Tuning a nanobody against an archaeal AsnC/Lrp ligand-binding domain

The most distinctive residue at this site is a tryptophan in a loop just beyond a strand, next to a largely hydrophobic stretch of strand and helix. The target is an archaeal protein containing the ligand-binding domain of AsnC/Lrp transcription regulators, and the binder is a nanobody. All structures here are modeled, and every verdict on binding is predicted from those models rather than measured.

Target sequence: MVIGITMVKVVHGQERSVYCSIKGKDGILDVYHIFGEYDFFVVLQAEGLVKLSELMENIQETHNVVLARTILVGWDSGLQEHPAAKAQV

Starting nanobody: QVQLVEYGGGSVQAGGYLRLSCVASGSISRIDVMGWYRQAPGKERELVASILYNGSPDYADSVKGRFTISRDNAKNTVYLQMNSLKPEDTAVYYCAALTLGDRPKLYWGQGTQVTVSS

Folding the sequences together gives this model.
Amino acid sequence: MVIGITMVKVVHGQERSVYCSIKGKDGILDVYHIFGEYDFFVVLQAEGLVKLSELMENIQETHNVVLARTILVGWDSGLQEHPAAKAQV
Amino acid sequence: QVQLVEYGGGSVQAGGYLRLSCVASGSISRIDVMGWYRQAPGKERELVASILYNGSPDYADSVKGRFTISRDNAKNTVYLQMNSLKPEDTAVYYCAALTLGDRPKLYWGQGTQVTVSS
């Protein structure tokens, strides 16, 4: 499972409607209302590229969403990671 | 536009090995995720393995310990080393690439046949 964070900007005044729409989608772990350039901080997870792409597109196509930008955080580990993978910092 | 081309498919006997590669070309920004899917006749396309830009891999349970995914970011190439092959691994293998940018874009290769005989 890959974990991503999507920053969402919505049409002014539509924050509650968009929150309810996004909160109900499969793969959404949490939605936080924030202040600033974006309105929401959305934590998502998906299994593989196809499901990730579909979820991200679904968020962008939600009614009254103006802009959505996603970054990937990493895998939701059910496995122990190899210690050598941390050497790049 | 990104174009993906798979190499290395073919026929082997059970217990054998194959190495697939997939080269991305075209107007390429950073490819955030690369991976392999497969589709056997009469079945849905399924995830085999994925790898993030930083080299972190993830595998389907059915291939863990037998398959290894890796990538070379300088060459925009992803590899799948397939060991201890079983007849159940017989499928068309598709390379996939995801760029995140301003909008997510998912790209597919045309597929390469892998056939494992008992």
């Amino acid at each position: 499972m890959v974990i991503g964070i999507t920053m969402v900007k919505v049409v002014h005044g539509q924050e509650r409607s968009v929150y309810c729409s996004i909160k109900g989608k499969d793969g959404i772990l949490d939605v936080y209302h924030i202040f600033g350039e974006y309105d929401f901080f959305v934590v998502l997870q998906a299994e593989g590229l196809v499901k990730l792409s579909e979820l991200m597109e679904n968020i962008q196509e939600t009614h009254n969403v103006v802009l959505a930008r996603t970054i990937l955080v990493g895998w939701d580990s059910g496995l122990q990671e190899h210690p050598a993978a941390k050497a790049q910092v | 536009q990104v174009q993906l081309v798979e190499y290395g498919g073919g026929s082997v006997q059970a217990g054998g090995y194959l190495r697939l590669s997939c080269v991305a070309s075209g107007s390429i920004s950073r490819i955030d995720v690369m991976g392999w899917y497969r589709q056997a006749p009469g079945k849905e396309r399924e995830l085999v393995a994925s790898i993030l830009y930083n080299g972190s891999p993830d595998y389907a349970d059915s291939v863990k310990g037998r398959f290894t995914i890796s990538r070379d970011n300088a060459k925009n190439t992803v590899y799948l080393q397939m060991n201890s092959l079983k007849p159940e691994d017989t499928a068309v293998y598709y390379c996939a690439a995801l760029t995140l940018g301003d909008r997510p874009k998912l790209y597919w290769g045309q597929g390469t046949q892998v056939t494992v005989s008992s």

Numbering runs sequentially along each chain, with no antibody scheme. Mutations are always in the binder, and each variant is built on and compared with the baseline, the best design so far.

At the start, the binder's framework Tyr37 hydrogen-bonds to the backbone of target Leu49 and Val50. CDR3 lays hydrophobic side chains along that helix and toward target Leu72, while CDR2 gathers around target Trp75.

The first variant, proline 57 to arginine with leucine 100 to glutamate, is computed to be strongly unfavorable. In CDR3, Leu100 rests on target Met56 and Leu72, while Pro57 in CDR2 only grazes target Trp75. The variant has no reliable binding pose, but burying a charge in that greasy patch is a plausible cost.

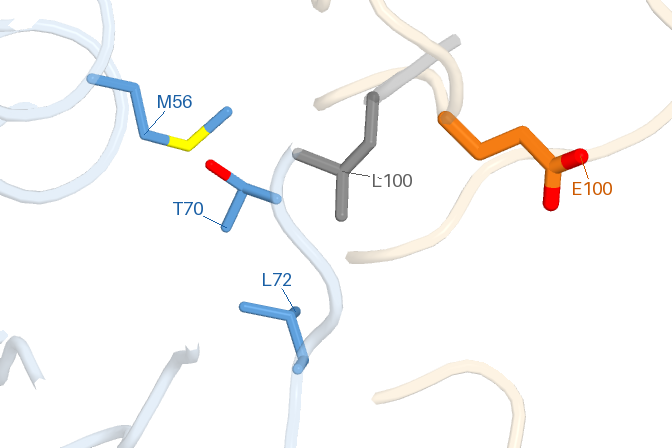
Leucine 100 to glutamate, overlaid on the baseline pose, with the old side chain gray, the new one orange and target Met56, Thr70 and Leu72 blue. Here and below, any dashes link polar atoms that lie close in one sampled model; the description keeps to bonds found in a majority of the models.

Serine 56 to histidine with leucine 106 to phenylalanine is also computed to be very unfavorable. The backbone of Ser56 in CDR2 hydrogen-bonds to target Trp75, and Leu106 in CDR3 covers target Leu49 and Val50. Either new ring could crowd its site, though the model is too uncertain to show it.

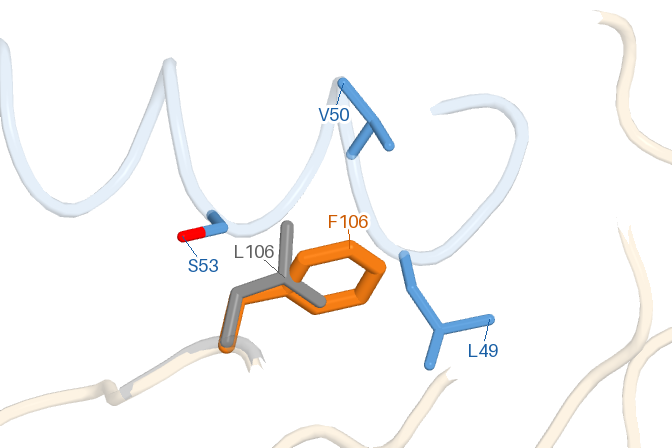
Leucine 106 to phenylalanine, overlaid on the baseline pose beside target Leu49, Val50 and Ser53.

Changing both alanine 97 and leucine 98 to tryptophan is computed to be heavily unfavorable. These CDR3 residues face the helix, Ala97 brushing target Leu49 and Leu98 nestling against target Leu49 and Leu52. No dependable pose emerges, perhaps because two indole rings cannot fit there.

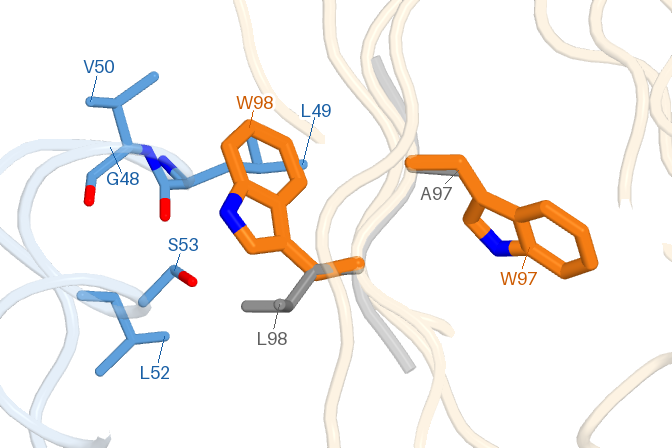
Alanine 97 and leucine 98 to tryptophan, overlaid on the baseline pose near target Leu49, Val50 and Leu52.

For alanine 96 to arginine with proline 104 to glycine, the computed effect is sharply unfavorable. In CDR3, Ala96 lies at the edge of target Leu49, and Pro104 leans on target Met56. The variant cannot be placed with confidence. A bulky charge at the loop's base or the loss of a side chain at 104 could be responsible.

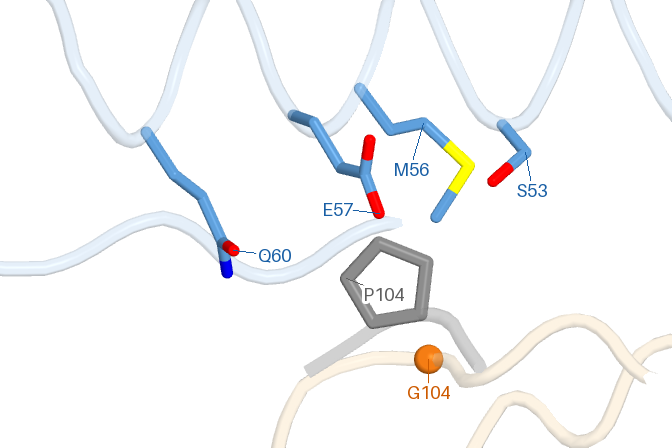
Proline 104 to glycine, overlaid on the baseline pose near target Ser53, Met56, Glu57 and Gln60.

Methionine 34 to isoleucine with leucine 106 to phenylalanine is computed to be strongly unfavorable. Met34 in CDR1 hardly reaches target Leu49, and the new pose is uncertain. Phe106 has now fared badly with two different partners, which suggests that a ring fits poorly over target Val50.

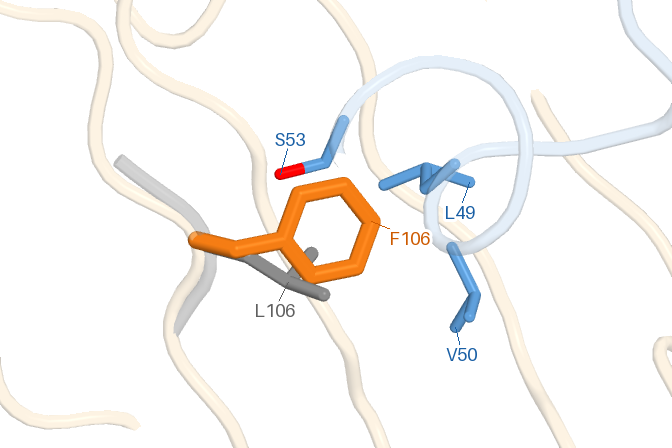
Leucine 106 to phenylalanine, superimposed on the baseline pose with target Leu49, Val50 and Ser53.

Isoleucine 51 to leucine with arginine 103 to serine is computed to be unfavorable. CDR2 position 51 skims target Trp75 before and after, while CDR3 position 103 gives up a faint contact with target Gln60. Such small changes do not really explain the result.

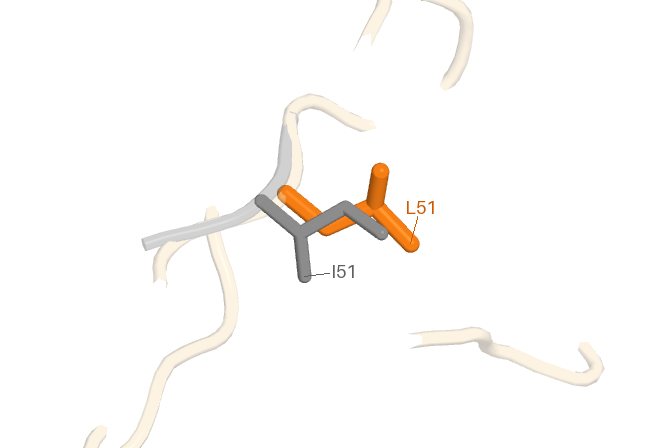
Isoleucine 51 to leucine, with no target residue near enough to draw.

Pairing serine 56 to histidine with aspartate 102 to proline is computed to be highly unfavorable. Ser56 supplies the backbone hydrogen bond to target Trp75, and Asp102 in CDR3 lightly touches target Gln60 and Ala68. Proline might distort CDR3, but there is no trustworthy pose, and His56 is equally suspect.

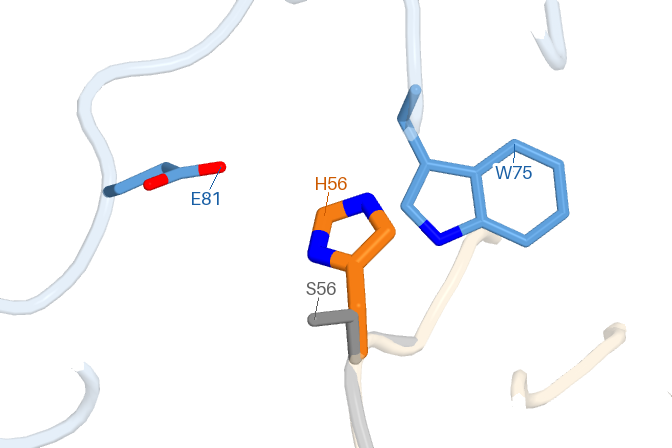
Serine 56 to histidine, overlaid on the baseline pose near target Trp75 and Glu81.

Proline 57 to alanine with aspartate 102 to proline is likewise computed to be very unfavorable. Both original residues make only glancing contacts, so contacts do not explain why the pose becomes uncertain. Removing one proline and adding another may alter the loop shapes.

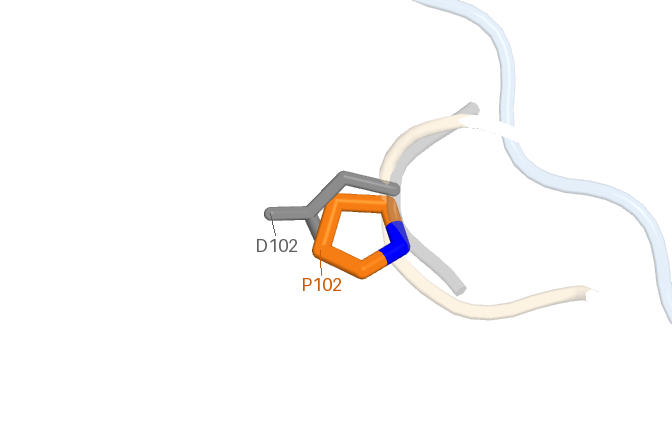
Aspartate 102 to proline, overlaid on the baseline pose, with no target residue close enough to show.

Leucine 52 to phenylalanine with aspartate 58 to asparagine is computed to be unfavorable by a wide margin. In CDR2, binder Leu52 lies over target Gly74 and Trp75, and Asp58 also meets that tryptophan. Either the rigid ring or the lost charge could matter, and no reliable pose distinguishes them.

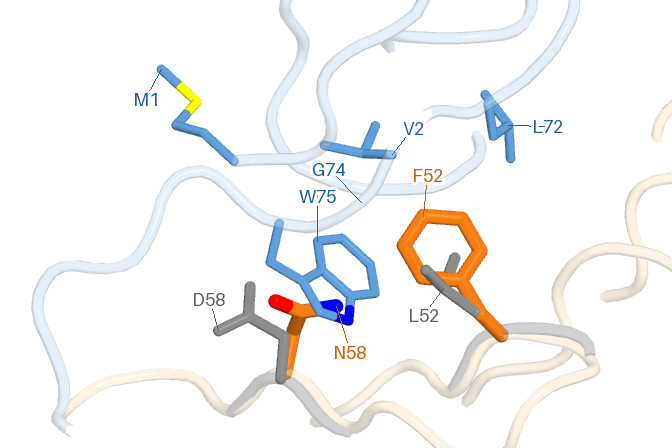
Leucine 52 to phenylalanine and aspartate 58 to asparagine, overlaid on the baseline pose near target Met1, Leu72, Gly74 and Trp75.

With aspartate 102 to histidine and leucine 106 to methionine, the computed outcome is strongly unfavorable. The new contacts are uncertain. Methionine keeps position 106 hydrophobic, so target Leu49 and Val50 may prefer leucine's branched shape, unless replacing Asp102 is the real cost.

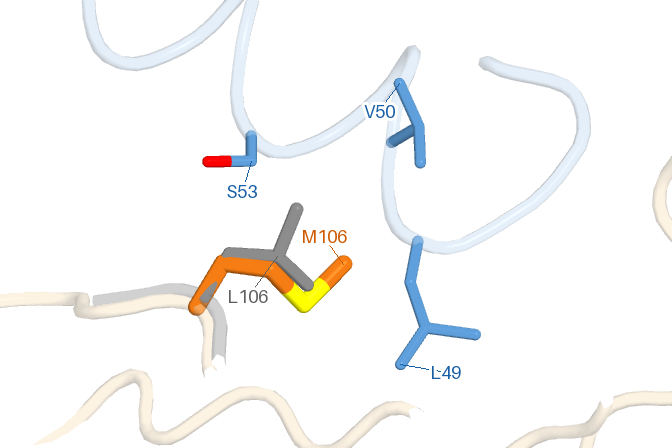
Leucine 106 to methionine, overlaid on the baseline pose beside target Leu49, Val50 and Ser53.

Valine 33 to alanine with leucine 100 to isoleucine is computed to be favorable, and both mutations enter the baseline. Ala33 in CDR1 still meets target Leu49, and Ile100 keeps target Met56 and Leu72. Binder Tyr37 and Leu98 stop packing against target Leu49, while Leu98 picks up target Met56. The hydrophobic surfaces seem to settle into a better fit, though neither mutation can be credited alone.

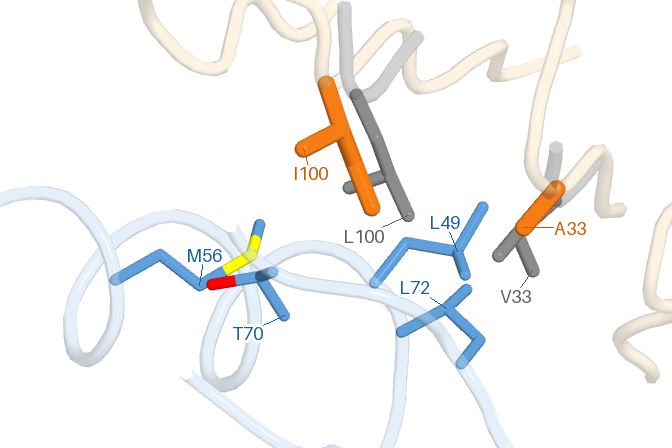
Valine 33 to alanine and leucine 100 to isoleucine, with target Leu49, Met56, Thr70 and Leu72.

Aspartate 102 to glycine with leucine 106 to phenylalanine is computed to be very unfavorable. In this baseline, Asp102 makes a salt bridge with target Arg69 and a backbone hydrogen bond to target Gln60, while Leu106 sits on target Val50. The variant has no convincing pose. Glycine cannot make the salt bridge, and Phe106 is already under suspicion.

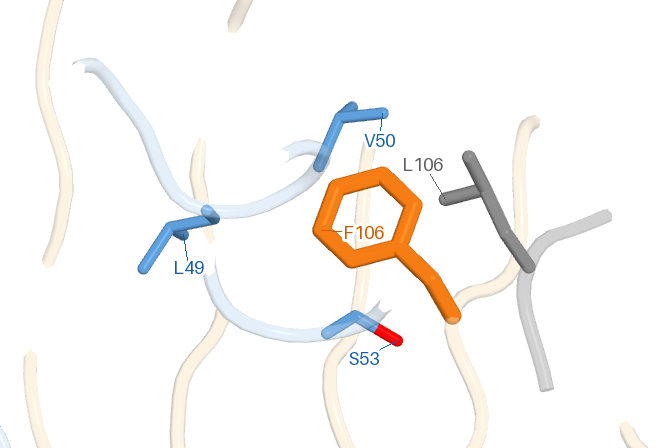
Leucine 106 to phenylalanine, with target Leu49, Val50 and Ser53.

Alanine 33 to isoleucine with aspartate 58 to phenylalanine is computed to be unfavorable. Ile33 reaches target Leu72 as well as Leu49, and Phe58 meets target Glu47 as well as Trp75. Binder Leu98 regains target Leu49, but binder Leu52 loses target Leu72. The added bulk may displace useful packing, and a ring is an unpromising partner for glutamate.

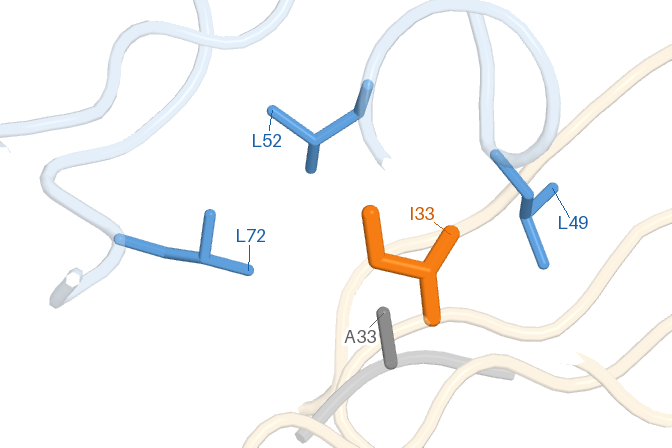
Alanine 33 to isoleucine, among target Leu49, Leu52 and Leu72.

For leucine 52 to methionine with aspartate 102 to tryptophan, the computed result is unfavorable. Binder position 52 keeps target Leu72 and trades target Val2 for Gly74 and Trp75. Trp102 retains the backbone bond to target Gln60 and lies against target Leu67 and Arg69, but the salt bridge is gone. The new packing may not repay that loss.

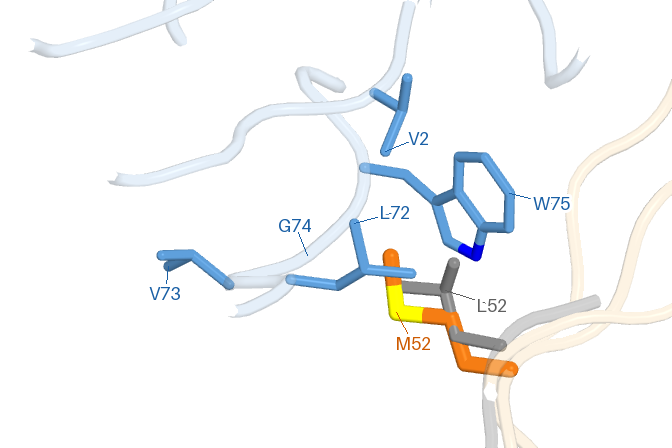
Leucine 52 to methionine, with target Val2, Leu72, Gly74 and Trp75.

Serine 56 to aspartate with leucine 98 to asparagine is computed to be strongly unfavorable. Ser56 now only brushes target Trp75, whereas Leu98 presses against target Leu52 and Met56. The resulting pose is unreliable, but a polar amide in that hydrophobic spot is the likelier problem.

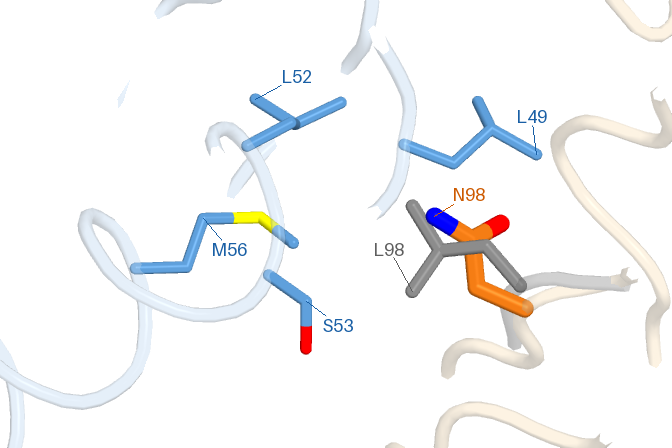
Leucine 98 to asparagine, overlaid on the baseline pose near target Leu49, Leu52, Ser53 and Met56.

Glycine 35 to methionine with isoleucine 100 to tryptophan is computed to be heavily unfavorable. Met35 in CDR1 makes fuller contact with target Leu49. Trp100 keeps target Met56, leaves Leu72 for Leu49 and Val73, and hydrogen-bonds to target Ser53. However, the binder shifts, Ala33 loses target Leu49, and Tyr37 loses its hydrogen bonds to the helix backbone. The extra bulk appears to push the nanobody off that anchor.

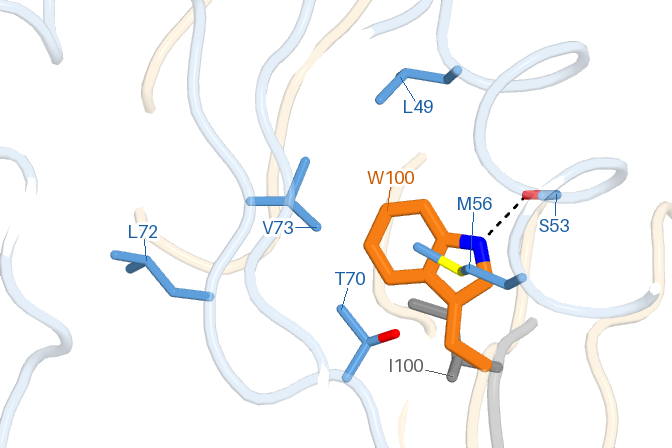
Isoleucine 100 to tryptophan, with target Leu49, Ser53, Met56, Leu72 and Val73.

Leucine 52 to isoleucine with proline 104 to asparagine is computed to be favorable, and both are carried forward. Binder Ile52 gives up target Val2 and follows the target strand along Leu72, Val73 and Gly74. Asn104 keeps the contact with target Met56, and binder Leu98 regains target Leu49. Isoleucine's shape may suit the strand, or replacing proline may let CDR3 settle.

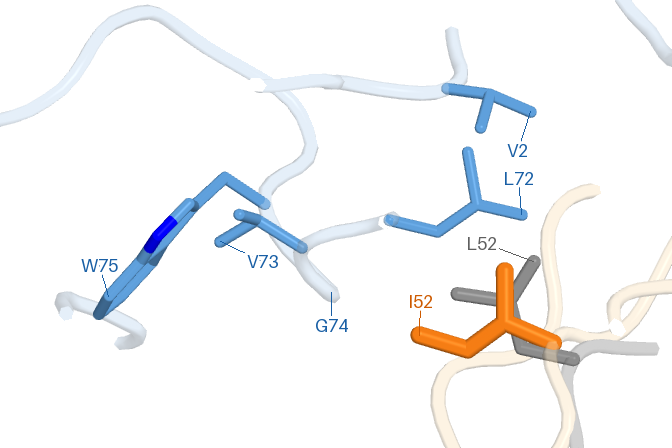
Leucine 52 to isoleucine, with target Val2, Leu72, Val73, Gly74 and Trp75.

Asparagine 54 to serine with proline 57 to phenylalanine is computed to be favorable, and this variant becomes the baseline. Neither original CDR2 residue holds a lasting target contact. Afterward Ser54 still has none, and Phe57 just grazes target Gln80. The binder repositions, so the benefit may be indirect; these contacts do not account for it.

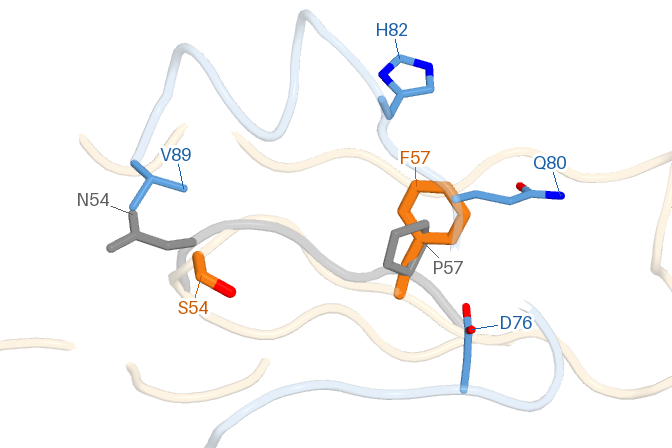
Asparagine 54 to serine and proline 57 to phenylalanine, with the old binder overlaid on the new pose near target Asp76, Gln80, His82 and Val89.

That variant is the best overall, with a confidently modeled interface and predicted binding far more favorable than the start. It carries valine 33 to alanine, leucine 52 to isoleucine, asparagine 54 to serine, proline 57 to phenylalanine, leucine 100 to isoleucine and proline 104 to asparagine.

Final nanobody: QVQLVEYGGGSVQAGGYLRLSCVASGSISRIDAMGWYRQAPGKERELVASIIYSGSFDYADSVKGRFTISRDNAKNTVYLQMNSLKPEDTAVYYCAALTIGDRNKLYWGQGTQVTVSS

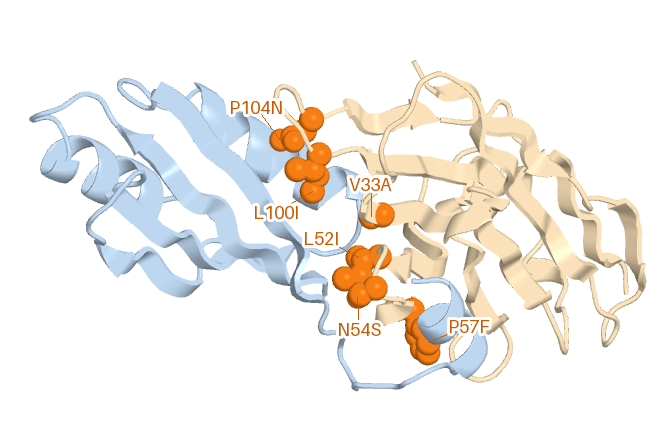
The final complex, with the target pale blue, the binder pale orange and side chains that differ from the start as orange spheres.

The predictions favor medium-sized, branched aliphatic side chains on this target's hydrophobic face. Binder Leu98 covers target Leu49, Leu52 and Met56, while binder Ile100 spans target Met56, Thr70 and Leu72. Binder Leu106 rests on target Leu49 and Val50, and binder Ile52 on target Leu72. Around them, a small Ala33 meets target Leu49, Asn104 meets target Met56, and framework Leu47 and Trp108 cover target Gly48 and Val50.

They also favor keeping the binder's polar anchors: Tyr37 on the backbone of target Leu49 and Val50, and an acidic residue at 102 facing target Arg69. In the final model, binder Ser56 and Asp58 add hydrogen bonds to the backbone of target Trp75 and Met1, respectively.

Because mutations always come in pairs, warnings about single positions are inferences. Still, the predictions lean against added bulk at binder positions 33, 35, 96 and 97, aromatic rings at 52, 98, 100 and 106, polar groups at 98 and 100, and replacing Asp102. Several variants gain contacts and still fare worse, so modest reshaping that preserves the anchors is the better predicted bet.